# An antibody against the helical face of a GYD family protein

A lone tryptophan, the only one in our target, marks one edge of the site we are looking at. Beside it runs a helix crowded with charged and polar side chains, and beyond that lies a partly hydrophobic strand. The target is a GYD family protein from Euryarchaeota, and the binder is an antibody Fv.

Here is the target: MTLYIVLGKLTDIAIAKMKEAKKRDDTAQQIIQSAGGNLISLYYTLGRYDFVAIVELPSPEALANVIINISQWGTLSTESMTAILPEQMYKMAQ

And here is the starting design: VH: EVKLEESGGGLVQPGGSMKLSCVASGITFSKHAMSWVRQSPEKGLEWVAEIDQKLFSYATHYAASVKGRFTISRDDSKSSVYLQMNNLRPEDTGIYYCTTKKENQQALAYWGQGTSLTVSS VL: DIVLTQSPASLAVSLGQRATISCRASESLSKFGFTWMNWFQQRPGQPPKLLIYAASKLASGVPARFSGSGSGTDFSLNIHPMEEDDTAMYFCQQDLSDTYTFGGGTKLEIK

Computed backbone of the complex, before any changes:
């Protein structure tokens, strides 16, 4: 399992339909689970990005599959970052 | 094995109150949205309420027929979901099921055996 | 609320034949790449049992003689071949909206 931080922006379509946000986010969680992962945290944000999600997935290919499936909705765009726990970095420095 | 056990049903007069409980085992309860569905001979199956997991801020939703009268709540430390029912009406009579989705499925796959509620003078 | 209309209300089918139950939704159930239609079986004295989810996907442990089809607003549950154990009530259910709804049910019996 690898941890990813996903920064997102909502499209004009999604902003116009914020009543649907809960169902959209529930469905995203299910897609992540079907790819063998877990949605760890989700926050809506102010500023450059509209949300941040923390997800764990078994591979970069699984992450790409999740992003491709969700991007077809036309409701959001994302930037993804691989997260490394501080403990993992400490082990690699040895 | 997943097990959902409802309790707290019985006979109550119109205008009265009742609290139902459901205890879950065999699932990671804190990761499940929990629902109540009721059944009567006249109206069949009727979804009542749902409370989501902490990830979604325990968001709640209610059927129009019960909104303002019923309150769904949960206690993740006890693996339990509750339904507080106030101002009960004869139309609320039925069997109340606790139910939830199976992991990696979109639909209510796990059901309890139900608890009976009768609202009658 | 999204209204689901099931037909027929009652159906009798000979052993080994095909049973078809219809469900019509008051609005499209397709959204977010998913079709938000489920089918349940209920035998007397038992809770509902999930048969089909996402209109056409078979739930765990459900025999392949059950199948679901449809999209948008028109859906069908098919049972072929009909067996004695299939005598039950059948319900369609949508979970697209925040307020889930069920169809009125179809009583299926052996002819």
């Amino acid at each position: 399992m690898t941890l990813y931080i996903v920064l997102g922006k909502l499209t004009d379509i999604a902003i116009a339909k914020m009543k649907e946000a809960k169902k959209r986010d529930d469905t995203a969680q299910q897609i992540i689970q079907s790819a063998g992962g877990n949605l760890i945290s989700l926050y809506y944000t102010l500023g450059r990005y509209d949300f941040v999600a923390i997800v764990e997935l078994p591979s970069p290919e699984a992450l790409a599959n999740v992003i491709i499936n969700i991007s077809q909705w036309g409701t959001l765009s994302t930037e993804s970052m691989t997260a490394i726990l501080p403990e993992q970095m400490y082990k690699m420095a040895q | 094995e997943v097990k959902l056990e409802e309790s707290g049903g019985g006979l109550v007069q119109p205008g009265g109150s009742m609290k139902l409980s459901c205890v879950a085992s065999g699932i990671t309860f804190s990761k499940h949205a929990m629902s109540w569905v009721r059944q009567s001979p006249e109206k069949g199956l009727e979804w009542v309420a749902e409370i989501d997991q902490k990830l979604f801020s325990y968001a709640t939703h209610y059927a129009a027929s019960v909104k303002g009268r019923f309150t769904i709540s949960r206690d993740d430390s006890k693996s339990s979901v509750y339904l507080q029912m106030n101002n009960l009406r004869p139309e609320d009579t039925g069997i109340y099921y606790c139910t939830t989705k199976k992991e990696n499925q979109q639909a209510l796959a796990y059901w309890g055996q139900g608890t009976s509620l009768t609202v009658s003078s | 609320d999204i209204v689901l209309t099931q037909s027929p209300a009652s159906l009798a089918v000979s052993l080994g034949q095909r049973a078809t139950i219809s469900c019509r939704a008051s609005e499209s159930l397709s959204k977010f790449g998913f079709t938000w239609m489920n089918w349940f079986q209920q035998r007397p004295g038992q809770p509902p049992k999930l048969l089909i989810y996402a209109a056409s996907k078979l739930a765990s442990g459900v025999p392949a003689r059950f199948s679901g089809s449809g999209s948008g607003t028109d859906f069908s549950l098919n049972i072929h071949p009909m067996e004695e154990d299939d005598t039950a009530m059948y319900f369609c259910q949508q979970d697209l909206s925040d307020t889930y709804t069920f169809g009125g049910g179809t009583k299926l019996e052996i002819k």

Every structure and binding effect here comes from calculation, not experiment. Numbering runs sequentially along each chain; antibody residues carry VH or VL, and unlabelled residues are the target's. Each variant is built on the best design so far, which we call the baseline, and compared with it.

## Around the helix's lysines

We begin with VH D52E/VL F32I. VH D52 forms a salt bridge with K22 but sits near the like charge of D26. VL F32 rests against K23, R24, T27 and that tryptophan, W73, with which it also shares a backbone hydrogen bond.

The variant is a poorer predicted binder, so we keep the starting design. The model cannot place it reliably. A branched isoleucine may cover less surface than the ring, or the longer acid may fit badly; we cannot separate the two.

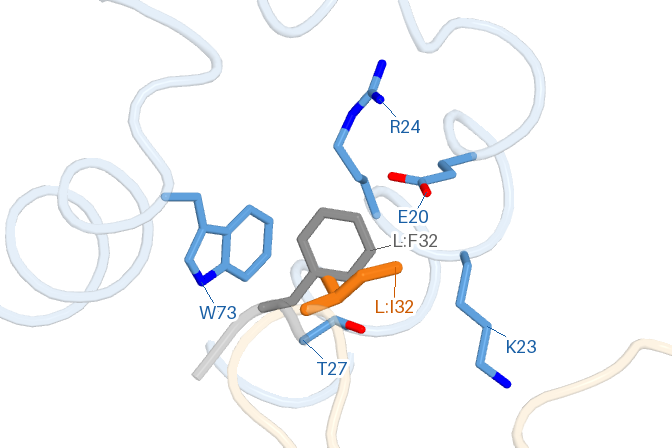
VL F32I, with the old side chain in gray, the new one in orange, and target residues E20, K23, R24, T27 and W73 in blue. In every panel, a dashed line is a polar contact in that particular model; only those that persist from model to model count as bonds in the text.

Now take VH K31N/K101N. VH K31 only grazes N38, while VH K101 lies near K23, another positive charge.

The calculation strongly favors this variant, and it becomes the baseline. Neither asparagine holds a steady contact with the target. Elsewhere, VH Q106 gains a hydrogen bond to K23, and VH E50 gains a salt bridge with K22, though it also comes near D26. Shedding positive charge plausibly lets the antibody settle against the helix's lysines, but the credit belongs to the pair.

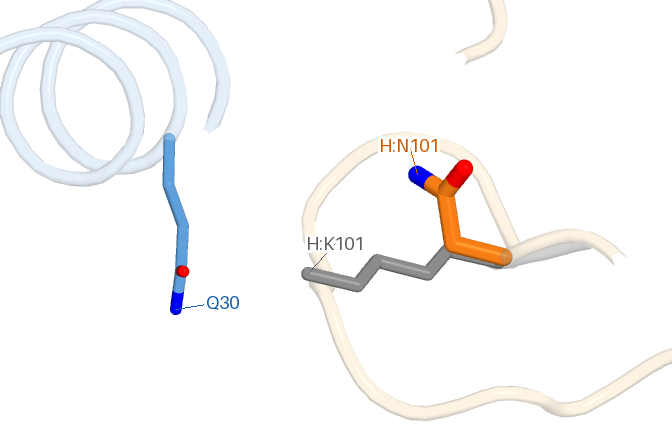
VH K101N, shown with target residue Q30.

## The middle of the helix

In VH Q106N/VL W36Y, both side chains shrink. VH Q106 hydrogen-bonds to K23, T27 and Q30 and leans on D26, while VL W36 lies against K23 and T27.

We expect a much weaker binder. The asparagine bonds only to Q30. The tyrosine keeps K23 and hydrogen-bonds to T27, but VH E50 and VH H61 lose hold of K22. The shorter amide probably cannot span the helix as glutamine does, and the smaller ring may add to the cost.

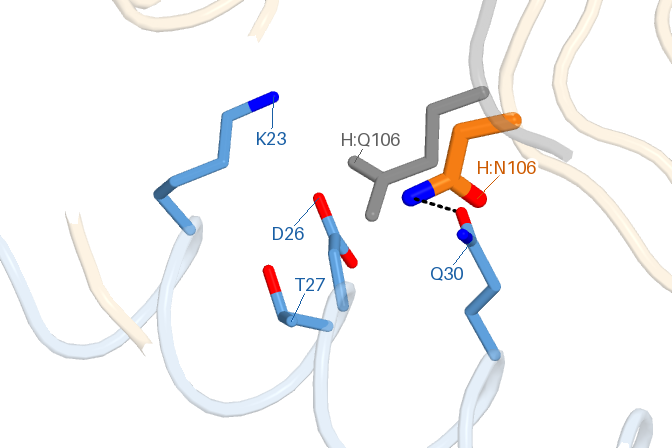
VH Q106N beside target residues K23, D26, T27 and Q30.

What about VH F56G/Q106E? VH F56 sits against D25, Q29 and L39, and VH Q106 has the hydrogen bonds we just met.

By the model, this variant is far less likely to bind. No dependable pose emerges, so we reason from chemistry: glycine removes the ring's packing surface, while glutamate loses the amide's hydrogen-bond donor and could put negative charge beside D26.

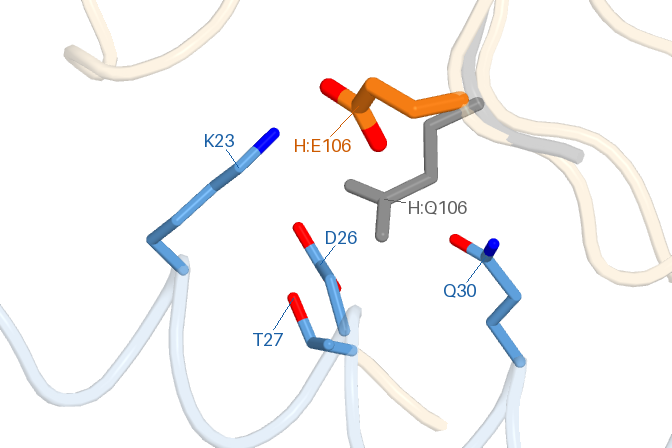
VH Q106E, laid onto the baseline's pose, with target residues K23, D26, T27 and Q30.

VH N104Y/Q106S changes the same glutamine along with VH N104, which touches Q33 and shares a backbone hydrogen bond with it.

The calculation disfavors this pair. The tyrosine still touches Q33 but without the bond, and the serine only brushes K23 and Q30. The hydrogen bond from VH Q53 to Q29 also disappears. A thinner polar network along the helix is the likely cost.

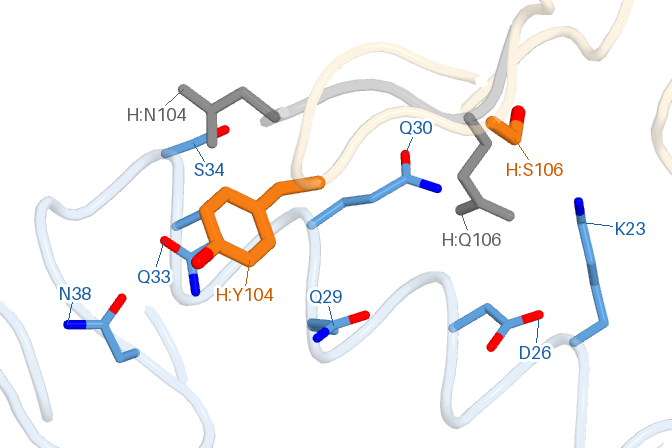
VH N104Y/Q106S among target residues including K23, D26, Q29, Q30 and Q33.

## The flanks of the site

We move toward the strand with VH L55I/F56Y. VH L55 lies on L39 and S41, next to where VH F56 meets D25, Q29 and L39.

The result is a much poorer predicted binder. The isoleucine touches L39 and I40. The tyrosine packs against K22, D25, D26 and L42, and hydrogen-bonds to D25, D26 and Q29. Those new contacts do not explain the drop, although the lost salt bridge between VH E50 and K22 may contribute. Extra hydrogen bonds need not improve a design.

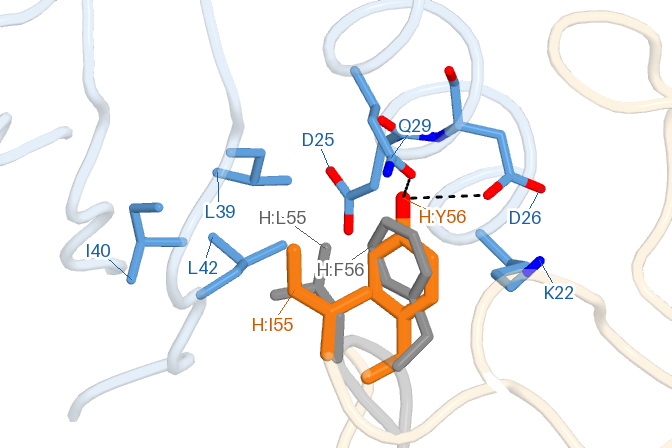
VH L55I/F56Y with target residues K22, D25, D26, Q29, L39, I40 and L42.

On the light chain, consider VL F34Y/D95N. VL F34 covers T27 and I31, and VL D95 has a backbone hydrogen bond with K23.

This variant is heavily disfavored by the calculation, and its pose is uncertain. The added hydroxyl may suit the greasy I31 poorly, and neutralizing the aspartate may remove an attraction to K23.

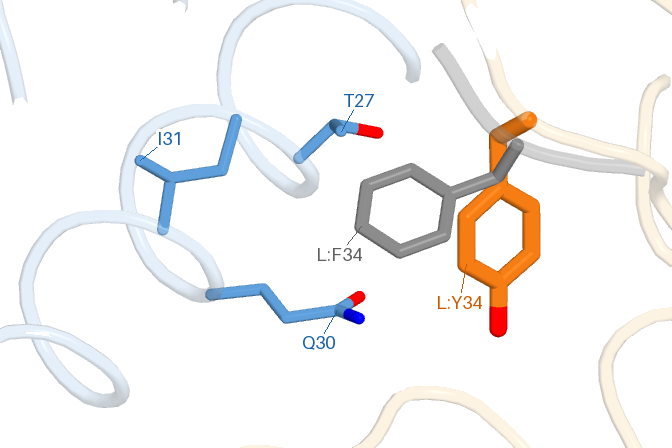
VL F34Y, laid onto the baseline's pose, with target residues T27, Q30 and I31.

Next comes VH D52A/VL K31R. VH D52 still pairs with K22 close to D26. VL K31 lies against E20 and forms a salt bridge with it, near the positive K17.

This is a better predicted binder, and we carry both replacements into the baseline. The arginine keeps the salt bridge and remains near K17. The alanine hardly reaches K22, and VH H61 loses that contact, but VH F56 spreads onto K22 and D26, and VL F32 onto E20. Perhaps removing an acid near D26 outweighs losing its salt bridge, though the arginine could also be responsible.

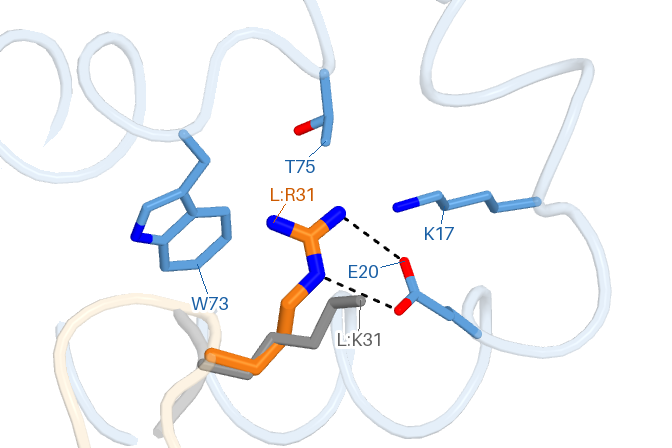
VL K31R with target residues K17, E20, W73 and T75.

From there we try VH N104T/VL F34Y. VH N104 has its backbone bond with Q33, and VL F34 rests on T27 and I31.

Binding becomes much less likely, by the model. The threonine merely skims Q30, Q33 and S34, and the tyrosine has no stable contact. VL F32 loses T27, while VH Q105 and VH Q106 gain contacts with Q30. Both variants containing VL F34Y fare badly, which casts suspicion on the hydroxyl, but neither tests it alone.

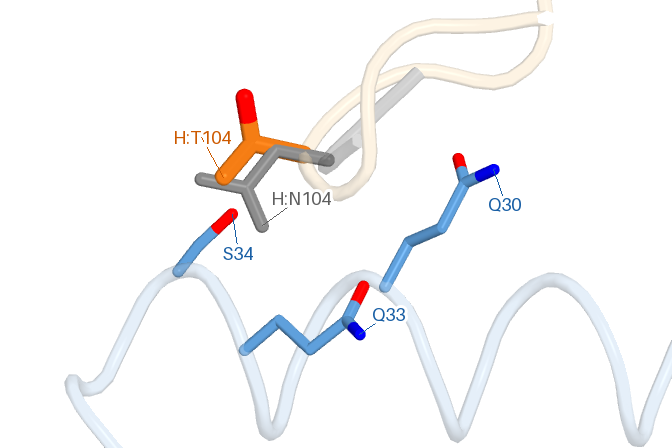
VH N104T beside target residues Q30, Q33 and S34.

VL R31P/D95Q replaces the arginine that pairs with E20 and the aspartate that shares a backbone bond with K23.

A far weaker binder is expected, and the model offers no trustworthy arrangement. Proline cannot make the salt bridge and may distort the loop, while glutamine removes a negative charge near K23.

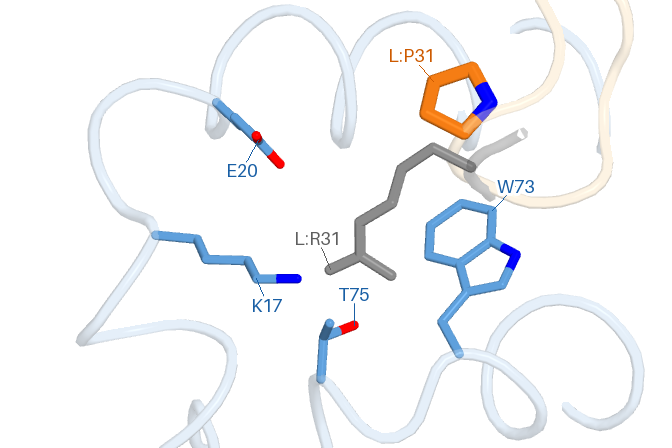
VL R31P with target residues K17, E20, W73 and T75.

## From the strand across to the tryptophan

With VH L55F/F56S, the aromatic ring moves back one position. In the baseline, VH L55 touches L39 and S41, and VH F56 reaches K22, D25, D26, Q29, L39 and L42.

The calculation disfavors this by a wide margin, leaving the pose unresolved. Serine is probably too small to bridge helix and strand, and a ring next door apparently cannot stand in.

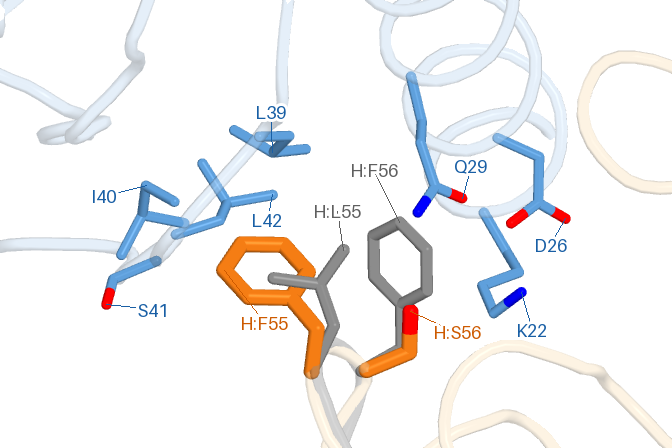
VH L55F/F56S, laid onto the baseline's pose, with target residues including K22, D26, Q29, L39 and S41.

Now consider VH L55K/VL R31W, which changes the leucine on L39 and S41 and the arginine paired with E20.

We get a far poorer predicted binder, with no reliable structure to inspect. Lysine would bring charge to a partly hydrophobic patch, and tryptophan would leave E20 without its salt bridge. Either could matter.

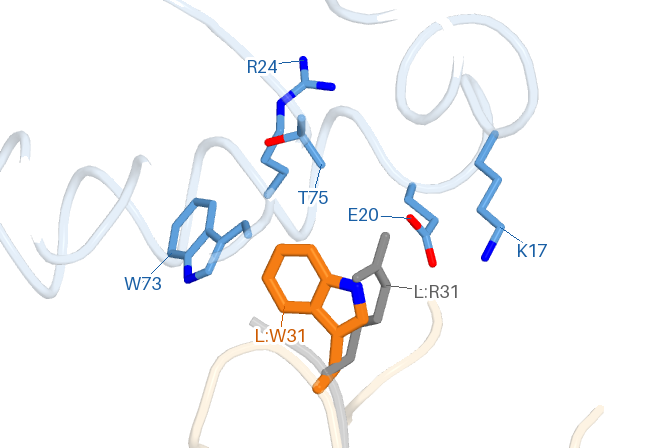
VL R31W, laid onto the baseline's pose, with target residues K17, E20, R24, W73 and T75.

VH F56R/VL R31K replaces the ring between helix and strand and returns the partner of E20 to lysine.

This design is much less likely to bind, by the model, which cannot settle on a pose. Since lysine pairs with E20 in earlier baselines, suspicion falls mainly on the new arginine, whose charge could land near K22.

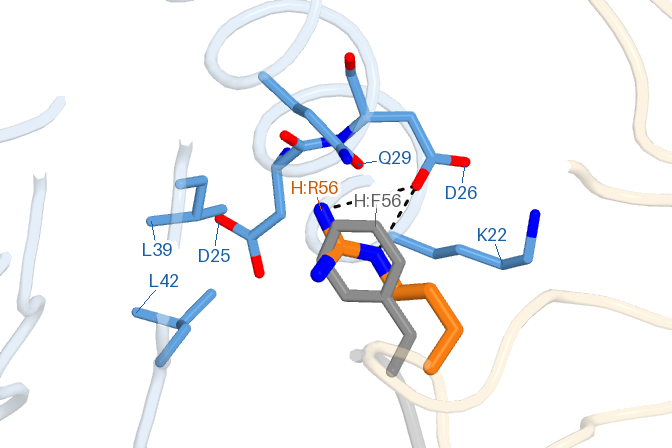
VH F56R among target residues K22, D25, D26, Q29, L39 and L42.

In VH A52D/VL L96Y, both old residues make only glancing contact, VH A52 with K22 and VL L96 with K23.

It is expected to be a much weaker binder, and without a credible pose, contacts cannot tell us why. The aspartate may restore repulsion from D26, but earlier baselines accommodate it, so crowding by the tyrosine is also plausible.

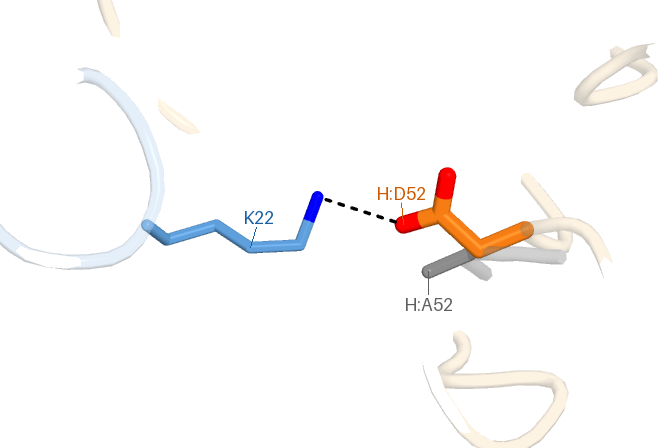
VH A52D beside target residue K22.

VH F56S/VL F32L changes the ring spanning helix and strand together with VL F32, which lies against E20, K23, R24, T27 and W73.

The pair is sharply disfavored by the calculation, and its placement remains in doubt. Smaller side chains probably give up broad packing on both sides of the site.

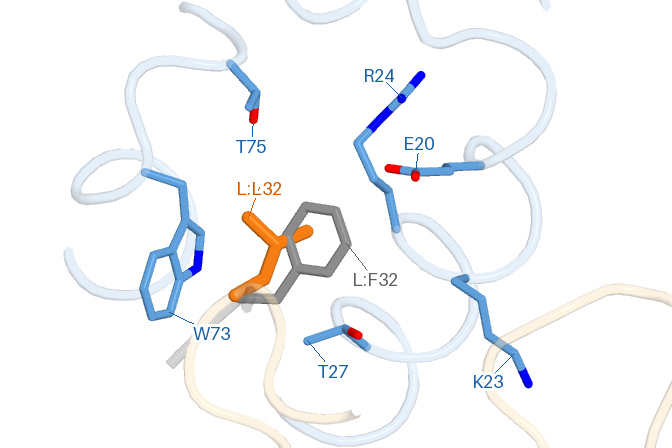
VL F32L with target residues E20, K23, R24, T27, W73 and T75.

## The interface as a whole

The best design overall carries VH K31N/D52A/K101N and VL K31R. It is a far better predicted binder than the start, and its interface is modelled with confidence.

Here is its sequence: VH: EVKLEESGGGLVQPGGSMKLSCVASGITFSNHAMSWVRQSPEKGLEWVAEIAQKLFSYATHYAASVKGRFTISRDDSKSSVYLQMNNLRPEDTGIYYCTTNKENQQALAYWGQGTSLTVSS VL: DIVLTQSPASLAVSLGQRATISCRASESLSRFGFTWMNWFQQRPGQPPKLLIYAASKLASGVPARFSGSGSGTDFSLNIHPMEEDDTAMYFCQQDLSDTYTFGGGTKLEIK

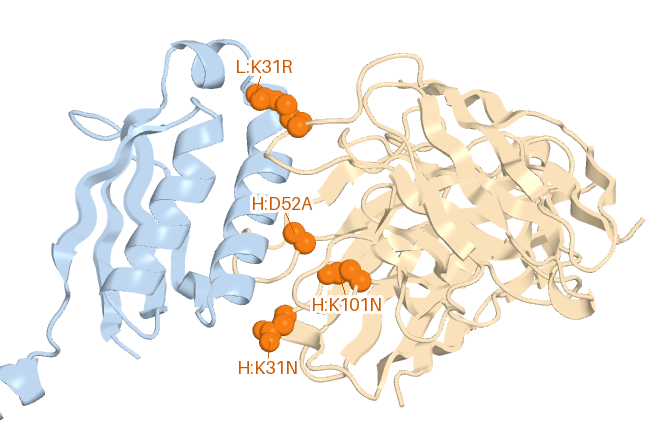
The whole final complex, with the target in pale blue, the binder in pale orange, and side chains that differ from the start as orange spheres.

So what does this target want? Because replacements come in pairs, preferences at single positions remain inferences. The predictions favor aromatic packing from VH F56 between helix and strand, VL F32 beside W73, and VL F34 and VL W36 around T27, with VH L55 on the strand. Along the helix, they favor a long, neutral amide at VH Q106, supported by hydrogen bonds at VH Q53, VH N104 and VL D95.

For charge, they favor a positive side chain at VL 31 facing E20, neutral ones at VH 31 and VH 101, and a small, uncharged one at VH 52. They disfavor variants that shrink the rings, add hydroxyls to VH F56 or VL F34, shorten VH Q106, or bring like charges toward K22, K23 or D26.